User: The target is a STAS domain-containing protein from Planctomycetota, possibly just one domain of it: MNFSHEIFGDVAVVHAPDELTEAQVPALMDTCDRLGFAQVVLELDSTEVMDSAALTALLDLDDALAAKGGALKLATSNPINRQILRLTRIDQRILVFDSLVDAVKSFR

The starting design is a 72-residue minibinder: SEEEEEIIAKFTPEQKEVLKILMDFFVRFWNRQRRKIKKLGSEEAEELEEKFTEYMVREFDRMWEEFVEEVR

Here is the predicted structure of the unmutated complex.
Amino acid sequence: MNFSHEIFGDVAVVHAPDELTEAQVPALMDTCDRLGFAQVVLELDSTEVMDSAALTALLDLDDALAAKGGALKLATSNPINRQILRLTRIDQRILVFDSLVDAVKSFR
Amino acid sequence: SEEEEEIIAKFTPEQKEVLKILMDFFVRFWNRQRRKIKKLGSEEAEELEEKFTEYMVREFDRMWEEFVEEVR
Repeated sequence: MNFSHEIFGDVAVVHAPDELTEAQVPALMDTCDRLGFAQVVLELDSTEVMDSAALTALLDLDDALAAKGGALKLATSNPINRQILRLTRIDQRILVFDSLVDAVKSFR
Repeated sequence: SEEEEEIIAKFTPEQKEVLKILMDFFVRFWNRQRRKIKKLGSEEAEELEEKFTEYMVREFDRMWEEFVEEVR
């Protein structure tokens, strides 16, 4: 698998690499698809680069998880990542948490 | 425009990179929604496309203003 991950009950935590761009989108989607969880937290604290294709893929992934009765949630305190998510208004469609623990707990 | 170019010229390389990401995202989102609207066909699609264009122009202007304010 291309993305590292952990399982916490019925929640899958997926760790994004330092570069999350169009080249990494297939691996992100394959990882989430193989895991088969409806409740996914994508951890972005190590991610320094995102492009428009990756941001669009987050919306697509959230849609796919919602179709299974779940959701995508994001965890990052990186101020650049937070700025991008805010200005794109992705944070109005996908919940963003400062900490991974809070994101996982939010599914309870 | 020349005013926008002068503002952008004062941005750091990091700020220019963030702006590029934001602009690329809005264009990608806009084009994907236009394709969905075209699939509806007929007169309904034309009216919806016009309203969506107005919406996207407003959202782009708001994003620009917010980004510029945060850079200051």

Where do they meet?

Advisor: The binder's second and third helices cover a mostly helical site. The target offers hydrophobic L55, L59, I80, I84, L87 and I90, alongside polar S52, T56 and Q83, acidic D60, and basic R86 and R89. Nothing here is measured: all structures and outcomes are computed predictions.

User: What does F26I+E70F do? Binder F26 grazes target L87 and T88, while E70 hydrogen-bonds to target Q83 and forms a salt bridge with R86.

Advisor: The model finds this mutant less likely to bind than the start and cannot place it reliably. Phenylalanine can make neither of E70's polar bonds, which may contribute.

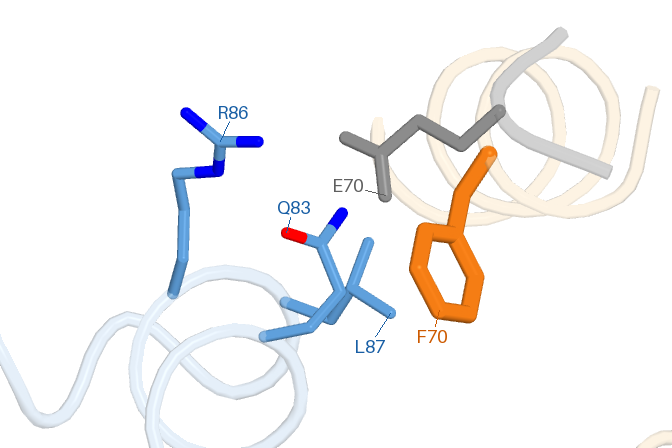
E70F by target Q83, R86 and L87, with the old side chain gray, the new orange and target residues blue. Each close-up shows one of several predicted models, with close polar atoms joined by dashes; the description keeps to bonds found in a majority of the models.

User: And V18Y+R32H? V18 brushes target I80, Q83 and I84; R32 rests on target T56 and pairs with D60.

Advisor: Predicted binding becomes far less likely, with no dependable pose. Tyrosine may be too bulky, and the shorter, mostly neutral histidine is a poor partner for aspartate.

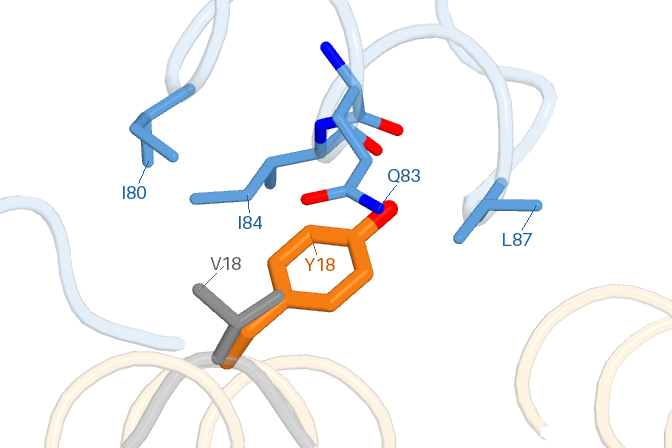
V18Y, overlaid on the earlier pose, by target I80, Q83, I84 and L87.

User: How about F25Y+R28Y? F25 packs against target L55, L59, T88 and I90. R28 lies along target S52, A53 and T56, hydrogen-bonding to S52.

Advisor: By the model, binding is about as likely, so the start stays. Y25 trades L59 for S52, and Y28 keeps the packing without the hydrogen bond. Binder R62 gains contacts with target R89 and the L87 backbone, while E66 loses its salt bridge to R89. These changes may cancel.

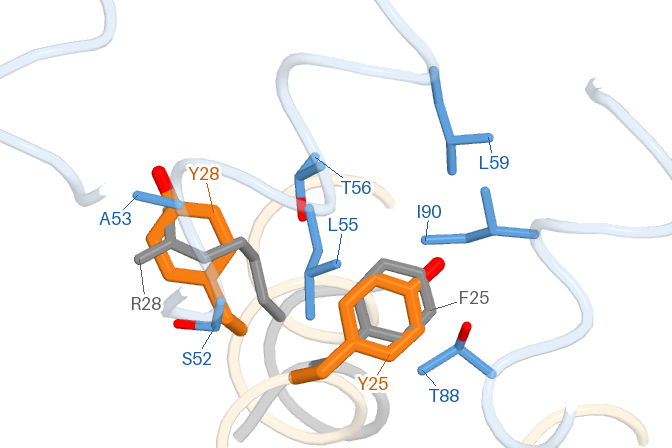
F25Y+R28Y by target S52, A53, L55, T56, L59, T88 and I90.

User: What about L22F+E59G? L22 sits against target I84 and L87, and E59 pairs with target R89.

Advisor: This mutant is much less likely to bind, by the model, and its placement is uncertain. The ring may crowd a snug spot, while glycine removes a charge and can loosen a helix.

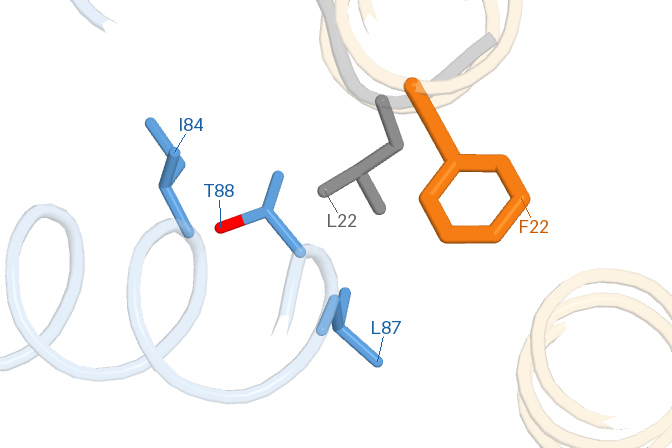
L22F by target I84, L87 and T88.

User: And V18I+D24A? V18 has its light contacts with target I80, Q83 and I84, and D24 skims target S52.

Advisor: The model rates it more likely to bind, making it the best design so far. Both positions keep their faint contacts, and binder I21 loses target I84, so contacts don't explain the gain. Alanine's preference for helices might help.

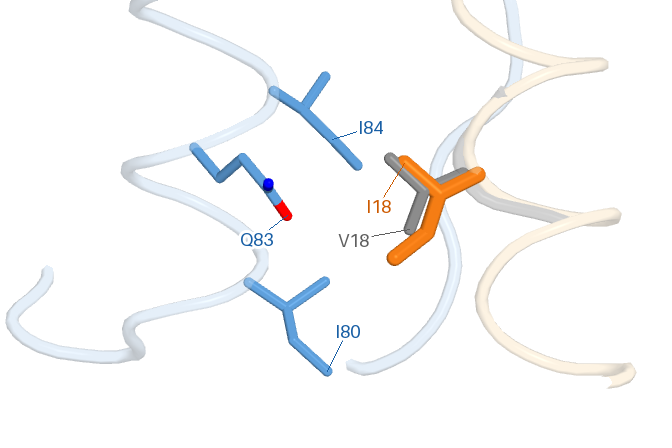
V18I by target I80, Q83 and I84.

User: On that design, what does I18A+R28P do? I18 grazes the same three residues, and R28 bonds to target S52 and touches A53 and T56.

Advisor: The modelled chance of binding drops sharply, and no clear pose emerges. Proline probably disrupts the helix, and alanine offers less hydrophobic surface.

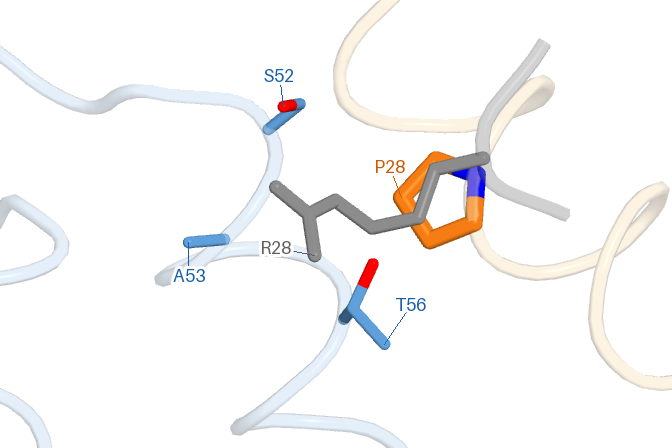
R28P, overlaid on the earlier pose, by target S52, A53 and T56.

User: How about E2G+F26Y? E2 has no consistent target contact, and F26 only brushes target L87 and T88.

Advisor: Binding is more likely, by the model, and this becomes the best design so far. Y26 hydrogen-bonds to the backbone of L87 and packs against T88, while G2 still has no steady partner. The added hydroxyl is the probable cause, though it isn't tested alone.

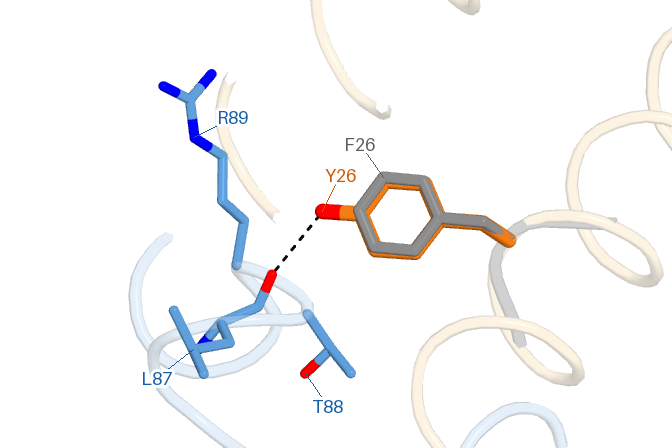
F26Y by target L87, T88 and R89.

User: And I21M+E66R? I21 now rests against target D51, and E66 against target L87.

Advisor: The model considers it far less likely to bind and gives no trustworthy pose. R66 may be repelled by the target's nearby arginines; methionine's share is unclear.

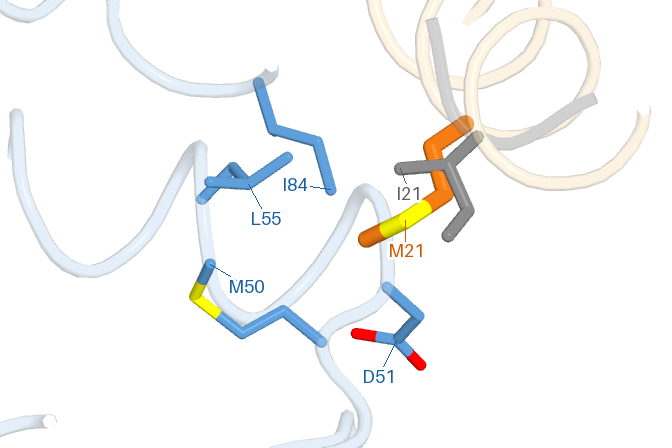
I21M, overlaid on the earlier pose, by target M50, D51, L55 and I84.

User: What about R28F+E70F? R28 contacts target S52, A53 and T56, and E70 bonds to target Q83 and R86.

Advisor: It is much less likely to bind in the prediction, which leaves its position unresolved. Both residues lose their polar groups. Since an earlier mutant tolerates a ring at 28, E70F seems the stronger suspect.

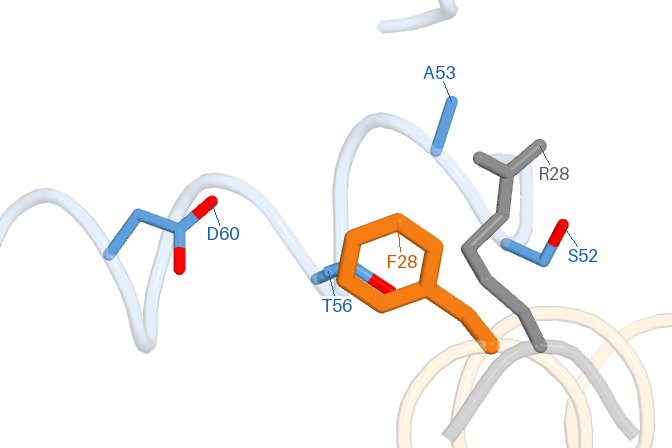
R28F, overlaid on the earlier pose, by target S52, A53, T56 and D60.

User: And E14I+Y26I? E14 skims target I80, while Y26 holds the target's L87 backbone and T88.

Advisor: By the model, binding is far less likely, with no settled pose. Isoleucine at 26 lacks both the ring and the hydroxyl, a plausible cost, although E14I could also matter.

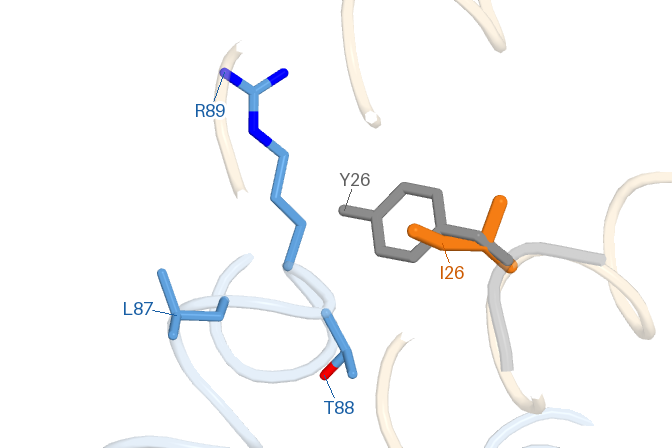
Y26I, overlaid on the earlier pose, by target L87, T88 and R89.

User: What does I21Y+R28S do? I21 touches target D51, and R28 spans target S52, A53 and T56.

Advisor: The predicted likelihood of binding falls steeply, and the pose is unreliable. Serine is probably too short to cover that stretch, and tyrosine may not fit at 21.

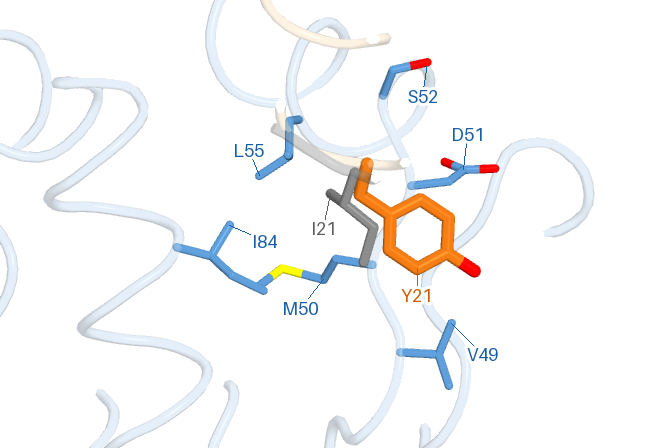
I21Y by target V49, M50, D51, S52, L55 and I84.

User: How about I21K+R32Y? I21 lies against target D51, and R32 contacts target T56 and D60.

Advisor: This one is far less likely to bind, by the model, which finds no firm placement. Lysine could in principle pair with D51, but it brings charge near hydrophobic residues, and tyrosine forfeits the D60 salt bridge.

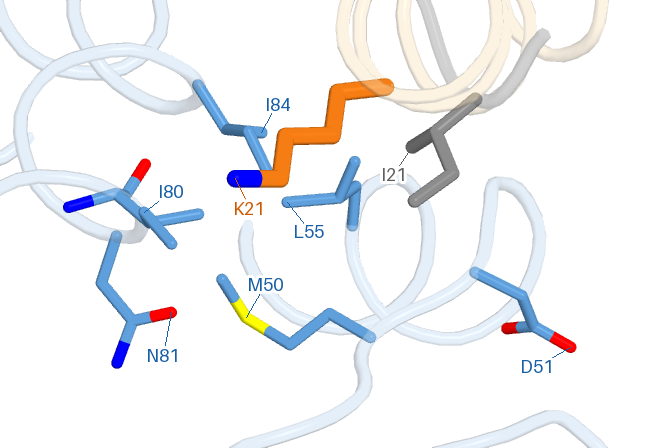
I21K, overlaid on the earlier pose, by target M50, D51, L55, I80, N81 and I84.

User: And E14P+E70I? E14 grazes target I80, and E70 engages target Q83 and R86.

Advisor: The model makes binding much less likely and leaves the pose in doubt. Isoleucine cannot supply E70's polar bonds, and proline may disturb the backbone.

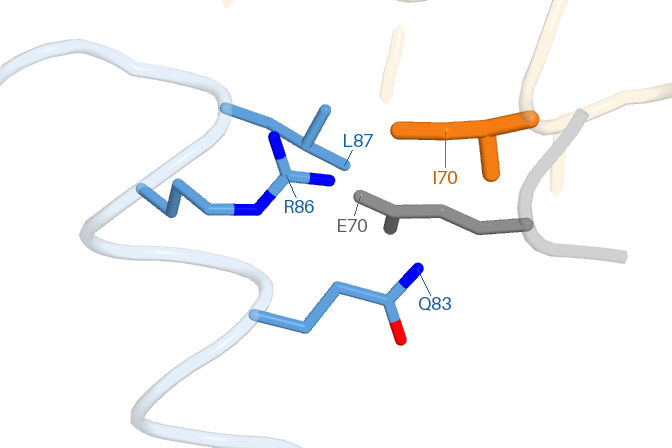
E70I by target Q83, R86 and L87.

User: What about Q33E+E70D? Q33 has no lasting target contact, and E70 has those same two partners.

Advisor: The mutant is more likely to bind, by the model, and takes over as the best design so far. D70 keeps both bonds, and E33 has no steady partner. Binder F29 now packs against target L59, and R32 gives up T56 but adds a salt bridge to target D63. A small shift in seating may be responsible, through either replacement.

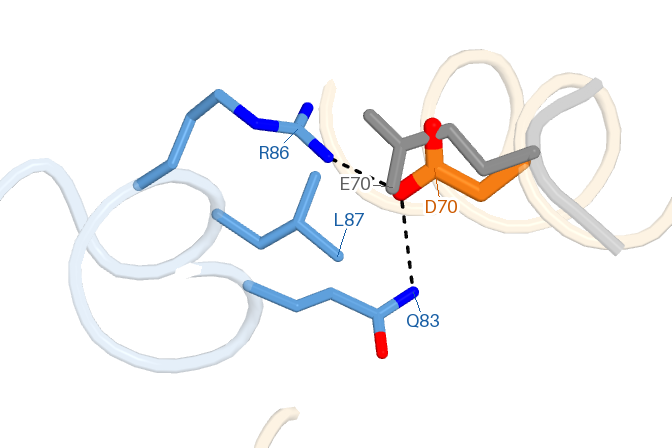
E70D by target Q83, R86 and L87.

User: And E59F+R62Y? E59 pairs with target R89. R62 lies against R89 despite their like charges and hydrogen-bonds to the target's L87 backbone.

Advisor: Binding is predicted to be far less likely, with no convincing pose. Losing the salt bridge, and perhaps the backbone bond, may outweigh any relief from repulsion.

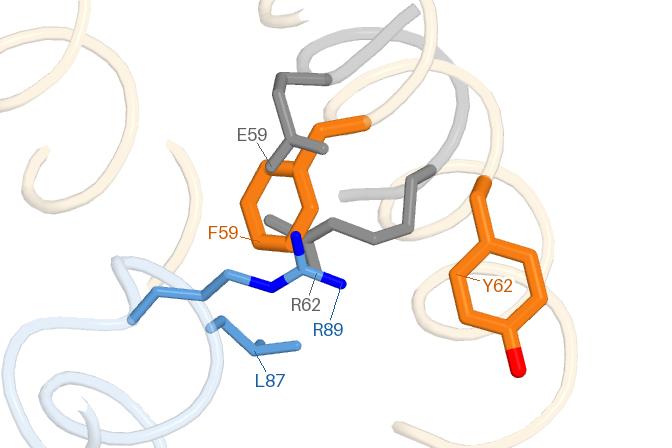
E59F+R62Y, overlaid on the earlier pose, by target L87 and R89.

User: What does F67M+D70S do? F67 packs against target L87, and D70 bonds to target Q83 and R86.

Advisor: It is less likely to bind, by the model. M67 only brushes L87, and S70 has no stable contact. Binder I18, L22 and Y26 also lose their packing on target I80, I84 and T88, respectively, suggesting that this end of the third helix steadies the wider interface.

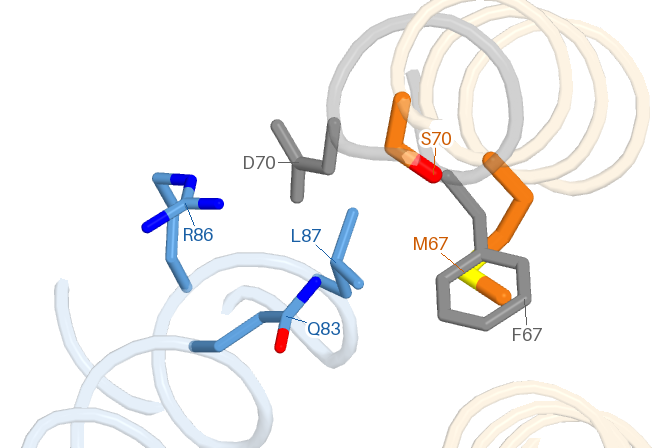
F67M+D70S by target Q83, R86 and L87.

User: Which design is best overall?

Advisor: The one carrying E2G+V18I+D24A+F26Y+Q33E+E70D, which the model places confidently and finds far more likely to bind than the start: SGEEEEIIAKFTPEQKEILKILMAFYVRFWNRERRKIKKLGSEEAEELEEKFTEYMVREFDRMWEEFVEDVR

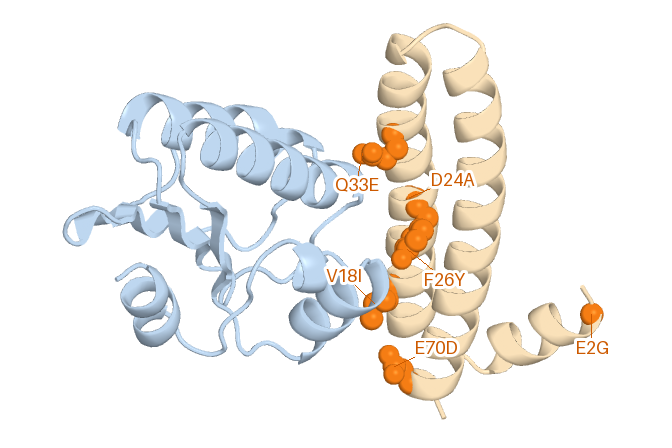
The final complex, target pale blue and binder pale orange, with side chains changed from the start as orange spheres.

User: What does this target want from a binder?

Advisor: The predictions favor a hydrophobic center: binder I18 and L22 against target I80, I84 and L87, F25 and F29 around target L59, and F67 on L87. Binder I21 rests on target D51, and tyrosine at 26 reaches the L87 backbone, as does R62.

Around that center, they favor complementary charges: binder R32 for target D60 and D63, E59 for R89, and an acid at 70 for Q83 and R86. Position 28 suits a large side chain covering target S52, A53 and T56, either arginine or, alongside F25Y, tyrosine.

They disfavor removing those charges, adding arginine at 66, putting rings at 18, 21 or 22, and placing proline in the second helix. Because every replacement comes paired with another, these individual preferences remain inferences.